Side-chain swaps in a minibinder against an ArsR-type helix-turn-helix protein

Target, from a Desulfurobacteriaceae HTH arsR-type domain-containing protein: MKPQEFIEALRVLSDETRIRILKILEEGPAYLCQITAVLGFSPSTVSVHMKKLKQFGFVEDRKEGIKVLFNLSEPKNENLREILKSVLREAEEFPTVKGDRIKLKEATLDRVCPLGGEGEEEEG

Starting binder, 66 residues: MSLAEKEKALKPLSKIYQIIVRPLERGREINIRAFGAEWAKEPVKLMFDEAYQVYLRKRQAIMDAQ

Here is the predicted structure of the unmutated complex.
Amino acid sequence: MKPQEFIEALRVLSDETRIRILKILEEGPAYLCQITAVLGFSPSTVSVHMKKLKQFGFVEDRKEGIKVLFNLSEPKNENLREILKSVLREAEEFPTVKGDRIKLKEATLDRVCPLGGEGEEEEG
Amino acid sequence: MSLAEKEKALKPLSKIYQIIVRPLERGREINIRAFGAEWAKEPVKLMFDEAYQVYLRKRQAIMDAQ
Repeated sequence: MKPQEFIEALRVLSDETRIRILKILEEGPAYLCQITAVLGFSPSTVSVHMKKLKQFGFVEDRKEGIKVLFNLSEPKNENLREILKSVLREAEEFPTVKGDRIKLKEATLDRVCPLGGEGEEEEG
Repeated sequence: MSLAEKEKALKPLSKIYQIIVRPLERGREINIRAFGAEWAKEPVKLMFDEAYQVYLRKRQAIMDAQ
């Protein structure tokens, strides 16, 4: 891994919204529609964050029909794994963590991703 | 927003800033170990400065809220 790539990964992990996404996925895989329901942002805004997280292997996705499922992933690079662990540990004290977890429990697939996923919008 | 409501909103903002910068400090340590200290000095400083500017902008938005 080049040093510039590691610095960019730090930049990706130094954002409140992306840290919230990582804490959401720490609870288990989640659909894009569930993540947007918890965060309150548009699907396109959340998709931009997901692309940045995917770039360094912090998350991965899978299409399931018109829905996209995301899960937390372990980067292949040892230093990226170490910094990701540090971020997840420190972020347990984020003020939003408890509220996001409550909202995630309420954002069940049937409630926020009815038949056909997140409405007509799909794939991040 | 009342003054009391503004003060309540400001407390978690400072906590979020602190939590964001701790991984940056860990990342600085990793950079020194893996790549040497001198090349990492400026890029990491810029990330700390950027995090502080985000904090200041959010703080100002709270102070400006009606």

The site combines nonpolar residues on the target's helices (Pro3, Phe6, Ile7, Leu10, Ile83 and Val87) with Phe94 and Pro95 in a loop. Its charged residues include Arg11, Glu16, Glu82, Glu90 and Glu93. Helix 1 of the binder runs across most of this surface, while helix 2 meets the stretch from target Pro3 to Glu16.

All structures and outcomes here reflect how a predictive model sees the interface, and none is a laboratory measurement. Each variant is built from and compared with the parent sequence, meaning the best design so far.

Variant 1. Swapping isoleucine 19 to histidine in binder helix 1 makes the modelled interaction much weaker. In the parent sequence, the isoleucine lies against target Glu90, Ala91, Glu93 and Phe94. A flat, polar ring may fit this spot poorly, but the variant cannot be placed reliably on the target, so the cause is uncertain. Isoleucine stays.

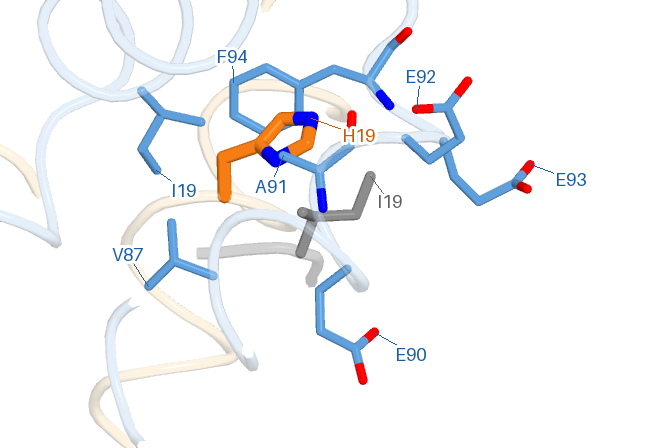
Isoleucine 19 to histidine, overlaid on the parent's pose near target Glu90, Ala91, Glu93 and Phe94, with the old side chain gray, the new one orange and target residues blue. In every panel, a dashed line is a polar contact in that particular model; the text goes by what most predictions agree on, which may be fewer bonds.

Variant 2. Changing methionine 47 to glutamate in binder helix 2 is computed to be highly unfavorable. The methionine rests on target Leu10 and Arg11, whereas the variant has no dependable bound structure. Glutamate could in principle pair with the arginine, but the cost of holding a charge against the leucine probably outweighs that. The swap is dropped.

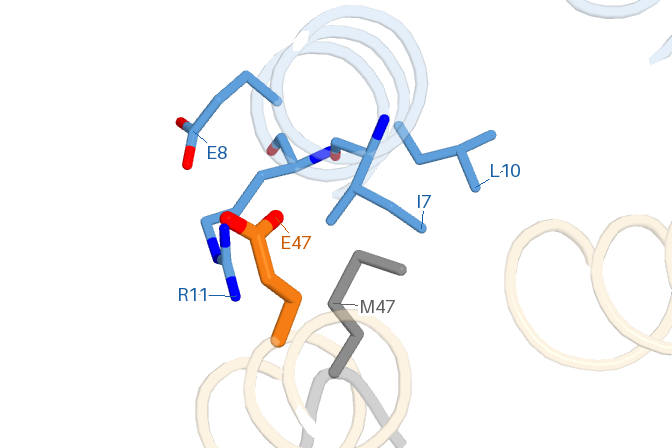
Methionine 47 to glutamate, overlaid on the parent's pose beside target Ile7, Leu10 and Arg11.

Variant 3. With methionine 47 to arginine, the design is expected to be a much weaker binder. Its position on the target is again unresolved. Repulsion from target Arg11 may contribute, but the losses with both charges suggest that the main need is a nonpolar side chain over target Leu10. The parent sequence is unchanged.

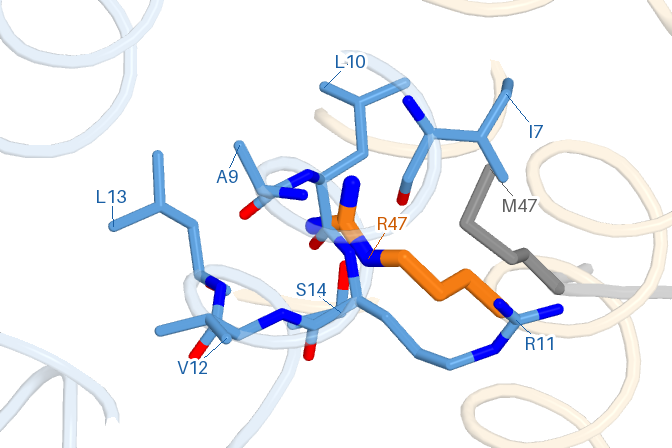
Methionine 47 to arginine, overlaid on the parent's pose near target Ile7, Leu10, Arg11 and Ser14.

Variant 4. The swap of arginine 26 to asparagine in helix 1 greatly weakens the modelled interaction. Binder Arg26 forms a salt bridge with target Glu82 and leans on target Ile83. Asparagine is neutral and much shorter, so it plausibly gives up both roles, though the variant's placement is too uncertain to confirm this. Arginine is retained.

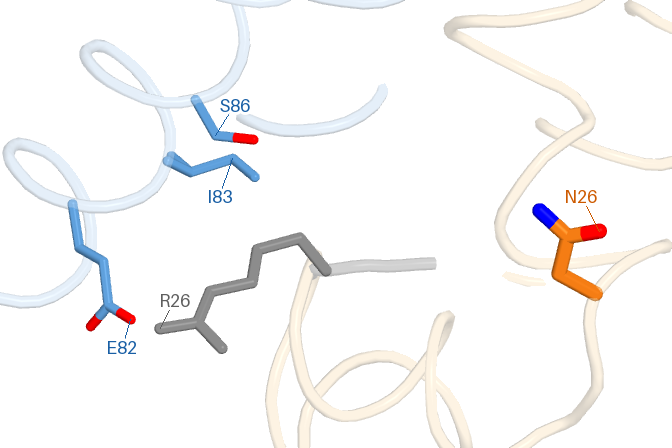
Arginine 26 to asparagine, overlaid on the parent's pose by target Glu82, Ile83 and Ser86.

Variant 5. Changing proline 12 to aspartate in helix 1 makes the modelled interaction much stronger. Both side chains sit against target Pro95. Elsewhere, binder Asn31 reaches target Ile7 and binder Arg22 loses its packing against target Glu90, shifts that hardly explain so large a gain. Proline lacks the backbone amide hydrogen used in helical hydrogen bonds, so replacing it may steady the helix. This variant becomes the parent sequence.

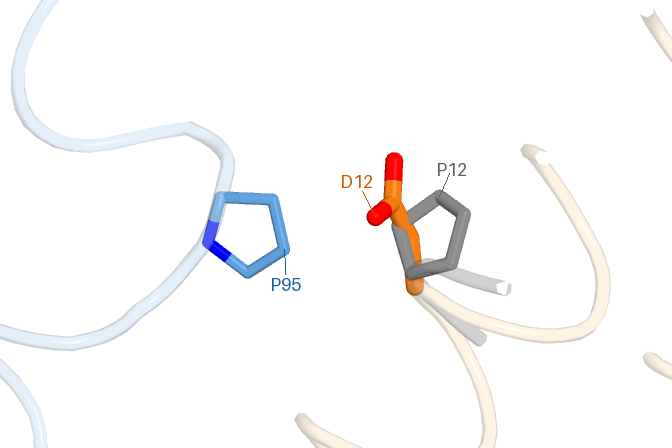
Proline 12 to aspartate, next to target Pro95.

Variant 6. Swapping asparagine 31 to phenylalanine in helix 1 is computed to be favorable. Asparagine touches target Phe6 and Ile7, and phenylalanine keeps those neighbors while extending to target Pro3. An aromatic ring likely covers this hydrophobic patch better than a small amide that needs hydrogen-bond partners. The gain comes despite lost packing between binder Arg26 and target Ile83, and between binder Met47 and target Arg11. Phe31 is carried forward.

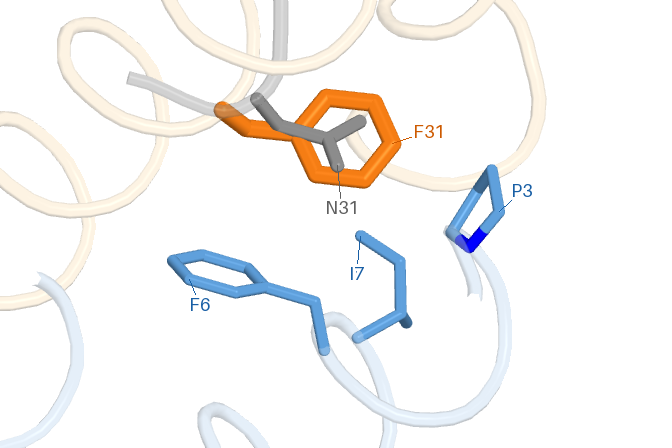
Asparagine 31 to phenylalanine, with target Pro3, Phe6 and Ile7.

Variant 7. Combining glycine 27 to methionine in helix 1 with glutamate 50 to tyrosine in helix 2 is expected to give a far weaker binder. Binder Gly27 only grazes target Phe6, Leu10 and Ile83, while binder Glu50 forms a salt bridge with target Arg11. Methionine may be too bulky for the gap, and tyrosine cannot supply the negative charge. With no trustworthy structure and neither swap tested alone, the loss cannot be assigned to either. Both are discarded.

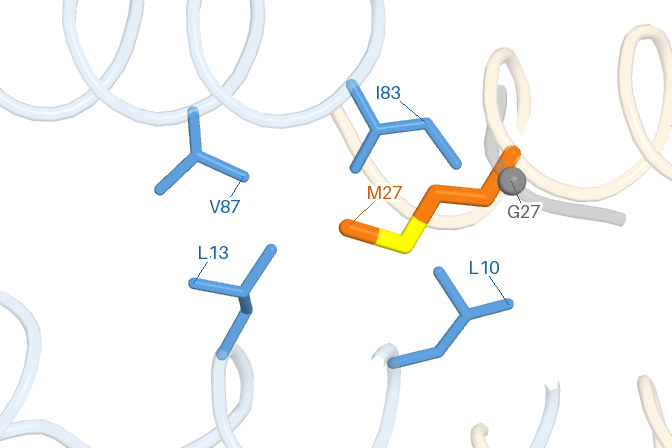
Glycine 27 to methionine, among target Leu10, Leu13, Ile83 and Val87.

Variant 8. The swap of isoleucine 16 to glutamate in helix 1 leaves the modelled interaction about the same. Either side chain lies against target Glu16, Phe94 and Pro95, although the new one brings its negative charge close to that of the target's Glu16. Glutamate's methylene groups may preserve enough packing to make this tolerable. The binder keeps Ile16.

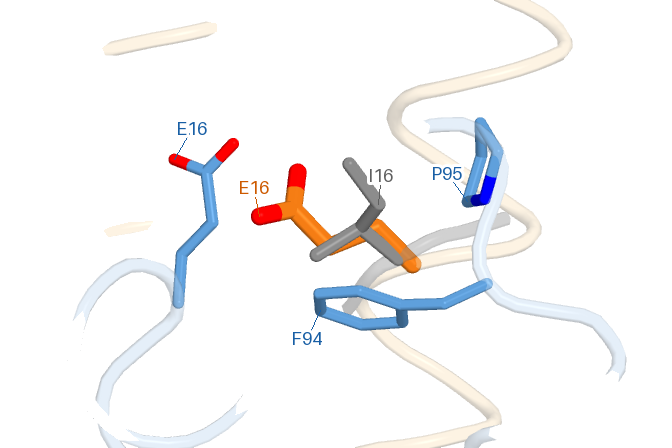
Binder isoleucine 16 to glutamate, beside target Glu16, Phe94 and Pro95.

Variant 9. With proline 23 to isoleucine in helix 1, the modelled interaction gets stronger. The position meets target Val87 and Glu90 before and after. Binder Met47 gains contact with target Ile7 and Arg11, while binder Ile20 loses contact with target Glu16, Ile19 and Phe94. Isoleucine may allow a more regular helix that settles differently while still offering a nonpolar surface to the valine. Ile23 joins the parent sequence.

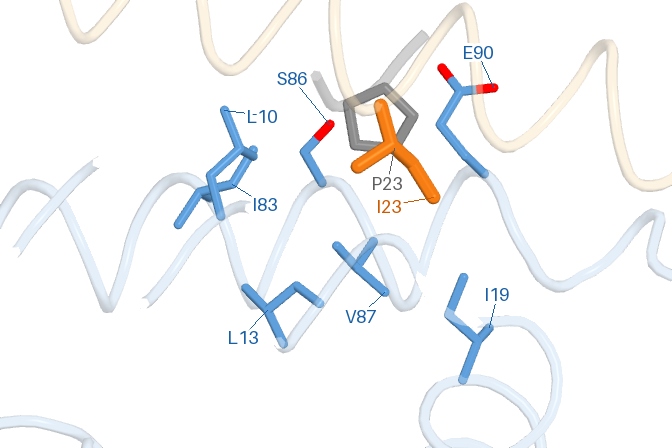
Proline 23 to isoleucine, with surrounding target residues including Ile83, Ser86, Val87 and Glu90.

Variant 10. Together, tryptophan 39 to lysine and methionine 47 to leucine, both in helix 2, are computed to be favorable. In this parent sequence binder Trp39 has no consistent target contact, and lysine merely brushes target Pro3. Leucine covers target Ile7, Leu10 and Arg11, as methionine does. Lysine may suit a largely exposed position, and leucine keeps the nonpolar character missing from variants 2 and 3, but their contributions cannot be separated. Both are kept.

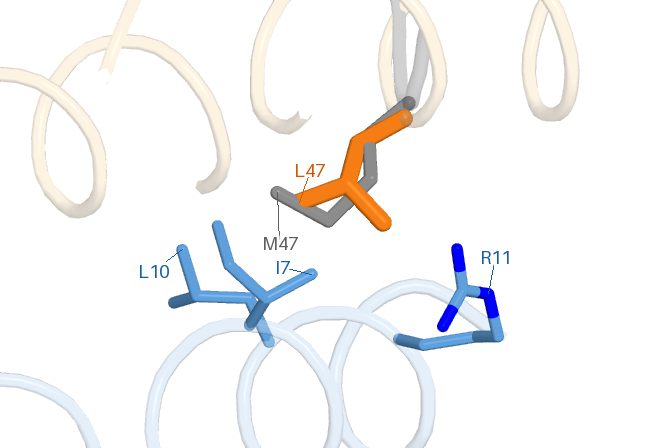
Methionine 47 to leucine, against target Ile7, Leu10 and Arg11.

Variant 11. Changing the binder's isoleucine 19 to threonine is computed to be roughly neutral. Threonine stays against target Glu90 and Phe94 but no longer reaches Glu93. Nearby, binder Arg22 loses its salt bridge to target Glu93 and gains packing against Glu90. A smaller, more polar residue is thus tolerated, so polarity alone seems unlikely to explain the histidine result. The parent sequence stands.

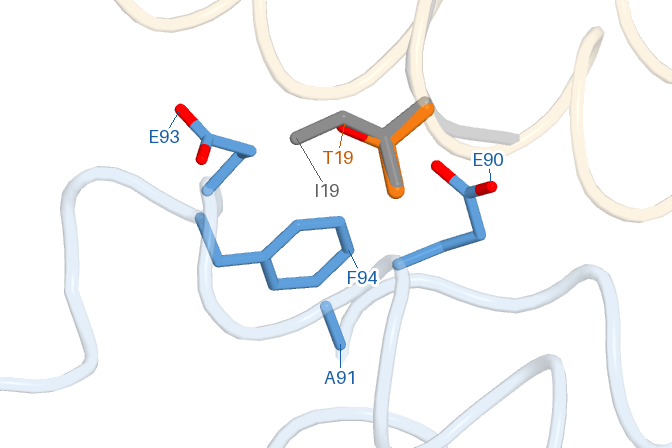
Isoleucine 19 to threonine, near target Glu90, Ala91, Glu93 and Phe94.

Variant 12. Pairing isoleucine 20 to valine in helix 1 with lysine 39 to arginine in helix 2 leaves the modelled interaction essentially unchanged. Valine still meets target Ser14 but falls short of target Ile19. Arginine, like lysine, only skims target Pro3. Both swaps conserve side-chain character, which may be why the pair matters little. Neither is adopted.

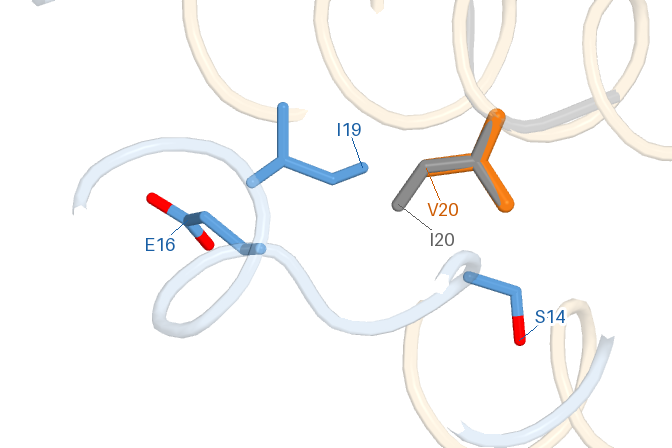
Isoleucine 20 to valine, with target Ser14, Glu16 and Ile19.

Variant 13. With alanine 34 to threonine in helix 1, the design is expected to bind about as well as the parent sequence. Alanine scarcely reaches target Asn79, whereas threonine forms a hydrogen bond to it. Such a bond at the edge of an interface may do little more than replace bonds to water. Alanine remains.

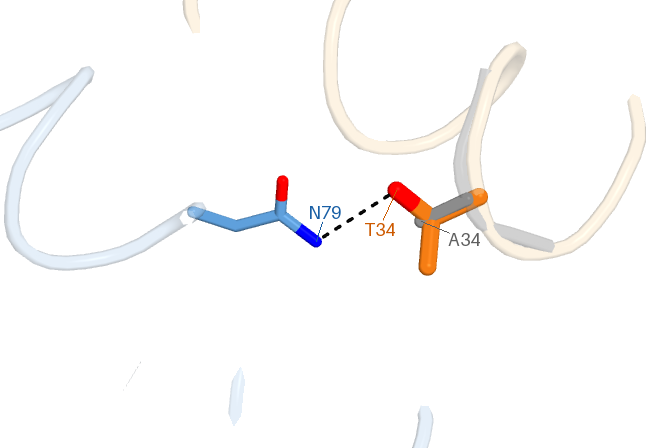
Alanine 34 to threonine, beside target Asn79.

Variant 14. The combination of isoleucine 19 to arginine and arginine 22 to lysine in binder helix 1 is computed to make little difference. Arg19 keeps isoleucine's contacts with target Glu90, Glu93 and Phe94 and adds a salt bridge to Glu90. Binder Lys22 rests on that same glutamate but lacks Arg22's salt bridges to it and to target Glu93. The gained and lost charge pairing may roughly cancel. Neither swap is carried forward.

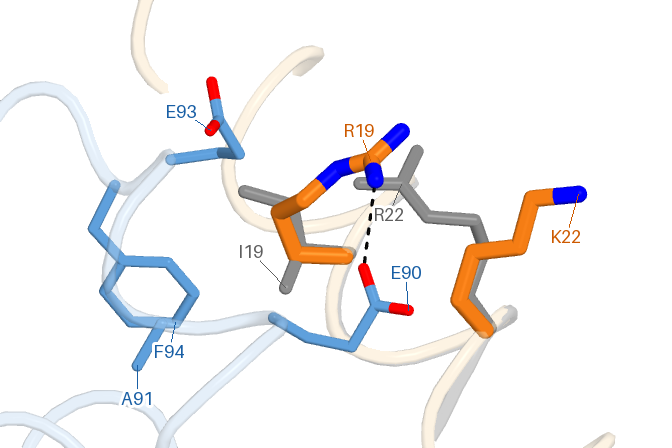
Isoleucine 19 to arginine and arginine 22 to lysine, facing target Glu90, Ala91, Glu93 and Phe94.

Variant 15. Changing isoleucine 23 to proline, the starting residue, makes the modelled interaction weaker. Both residues contact target Val87 and Glu90, and binder Ile20 even regains target Phe94, so the contacts do not account for the loss. The result mirrors variant 9 and supports the inference that proline disturbs this part of helix 1. Isoleucine is retained.

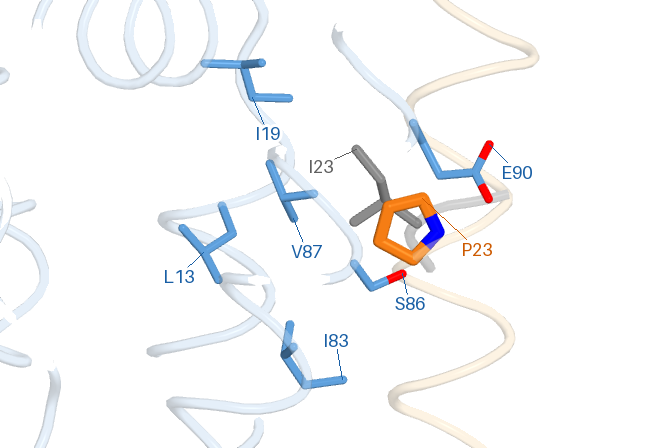
Isoleucine 23 to proline, with nearby target residues including Ile83, Ser86, Val87 and Glu90.

Variant 16. Swapping arginine 33 to tryptophan in helix 1 has little effect on the modelled interaction. Arginine makes a hydrogen bond to target Asn79 and a salt bridge with target Glu82, while tryptophan has only glancing contact with target Glu78 and Asn79. These polar links appear dispensable, perhaps because binder Arg26 also pairs with target Glu82. The swap is not adopted.

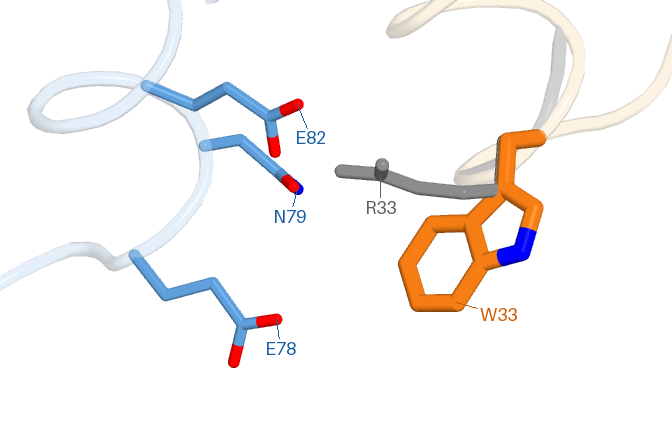
Arginine 33 to tryptophan, near target Glu78, Asn79 and Glu82.

The best design overall is variant 10: MSLAEKEKALKDLSKIYQIIVRILERGREIFIRAFGAEKAKEPVKLLFDEAYQVYLRKRQAIMDAQ

It carries proline 12 to aspartate, proline 23 to isoleucine, asparagine 31 to phenylalanine, tryptophan 39 to lysine and methionine 47 to leucine. Its interface is predicted with confidence, and it is expected to be a much stronger binder than the starting design.

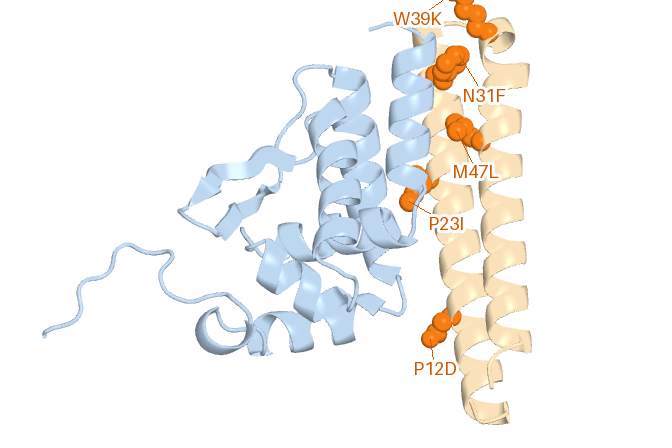
The final complex, with the target pale blue, the binder pale orange and side chains that differ from the start as orange spheres.

Against this target, the predictions favor a helical binder with nonpolar side chains on the hydrophobic patches. That means an aromatic ring at binder position 31 over target Pro3, Phe6 and Ile7, an aliphatic residue at 23 against target Val87, and a leucine-like residue at 47 over target Ile7 and Leu10. They also favor a long, positive side chain at 26 to reach target Glu82. Binder positions 16, 20, 33 and 34 accept the swaps tried without clear benefit, and position 19 accepts threonine, or arginine alongside Lys22. The predictions disfavor proline at 12 or 23, histidine at 19, asparagine at 26, either charge at 47, and enlarging Gly27 while also removing the salt bridge from binder Glu50 to target Arg11.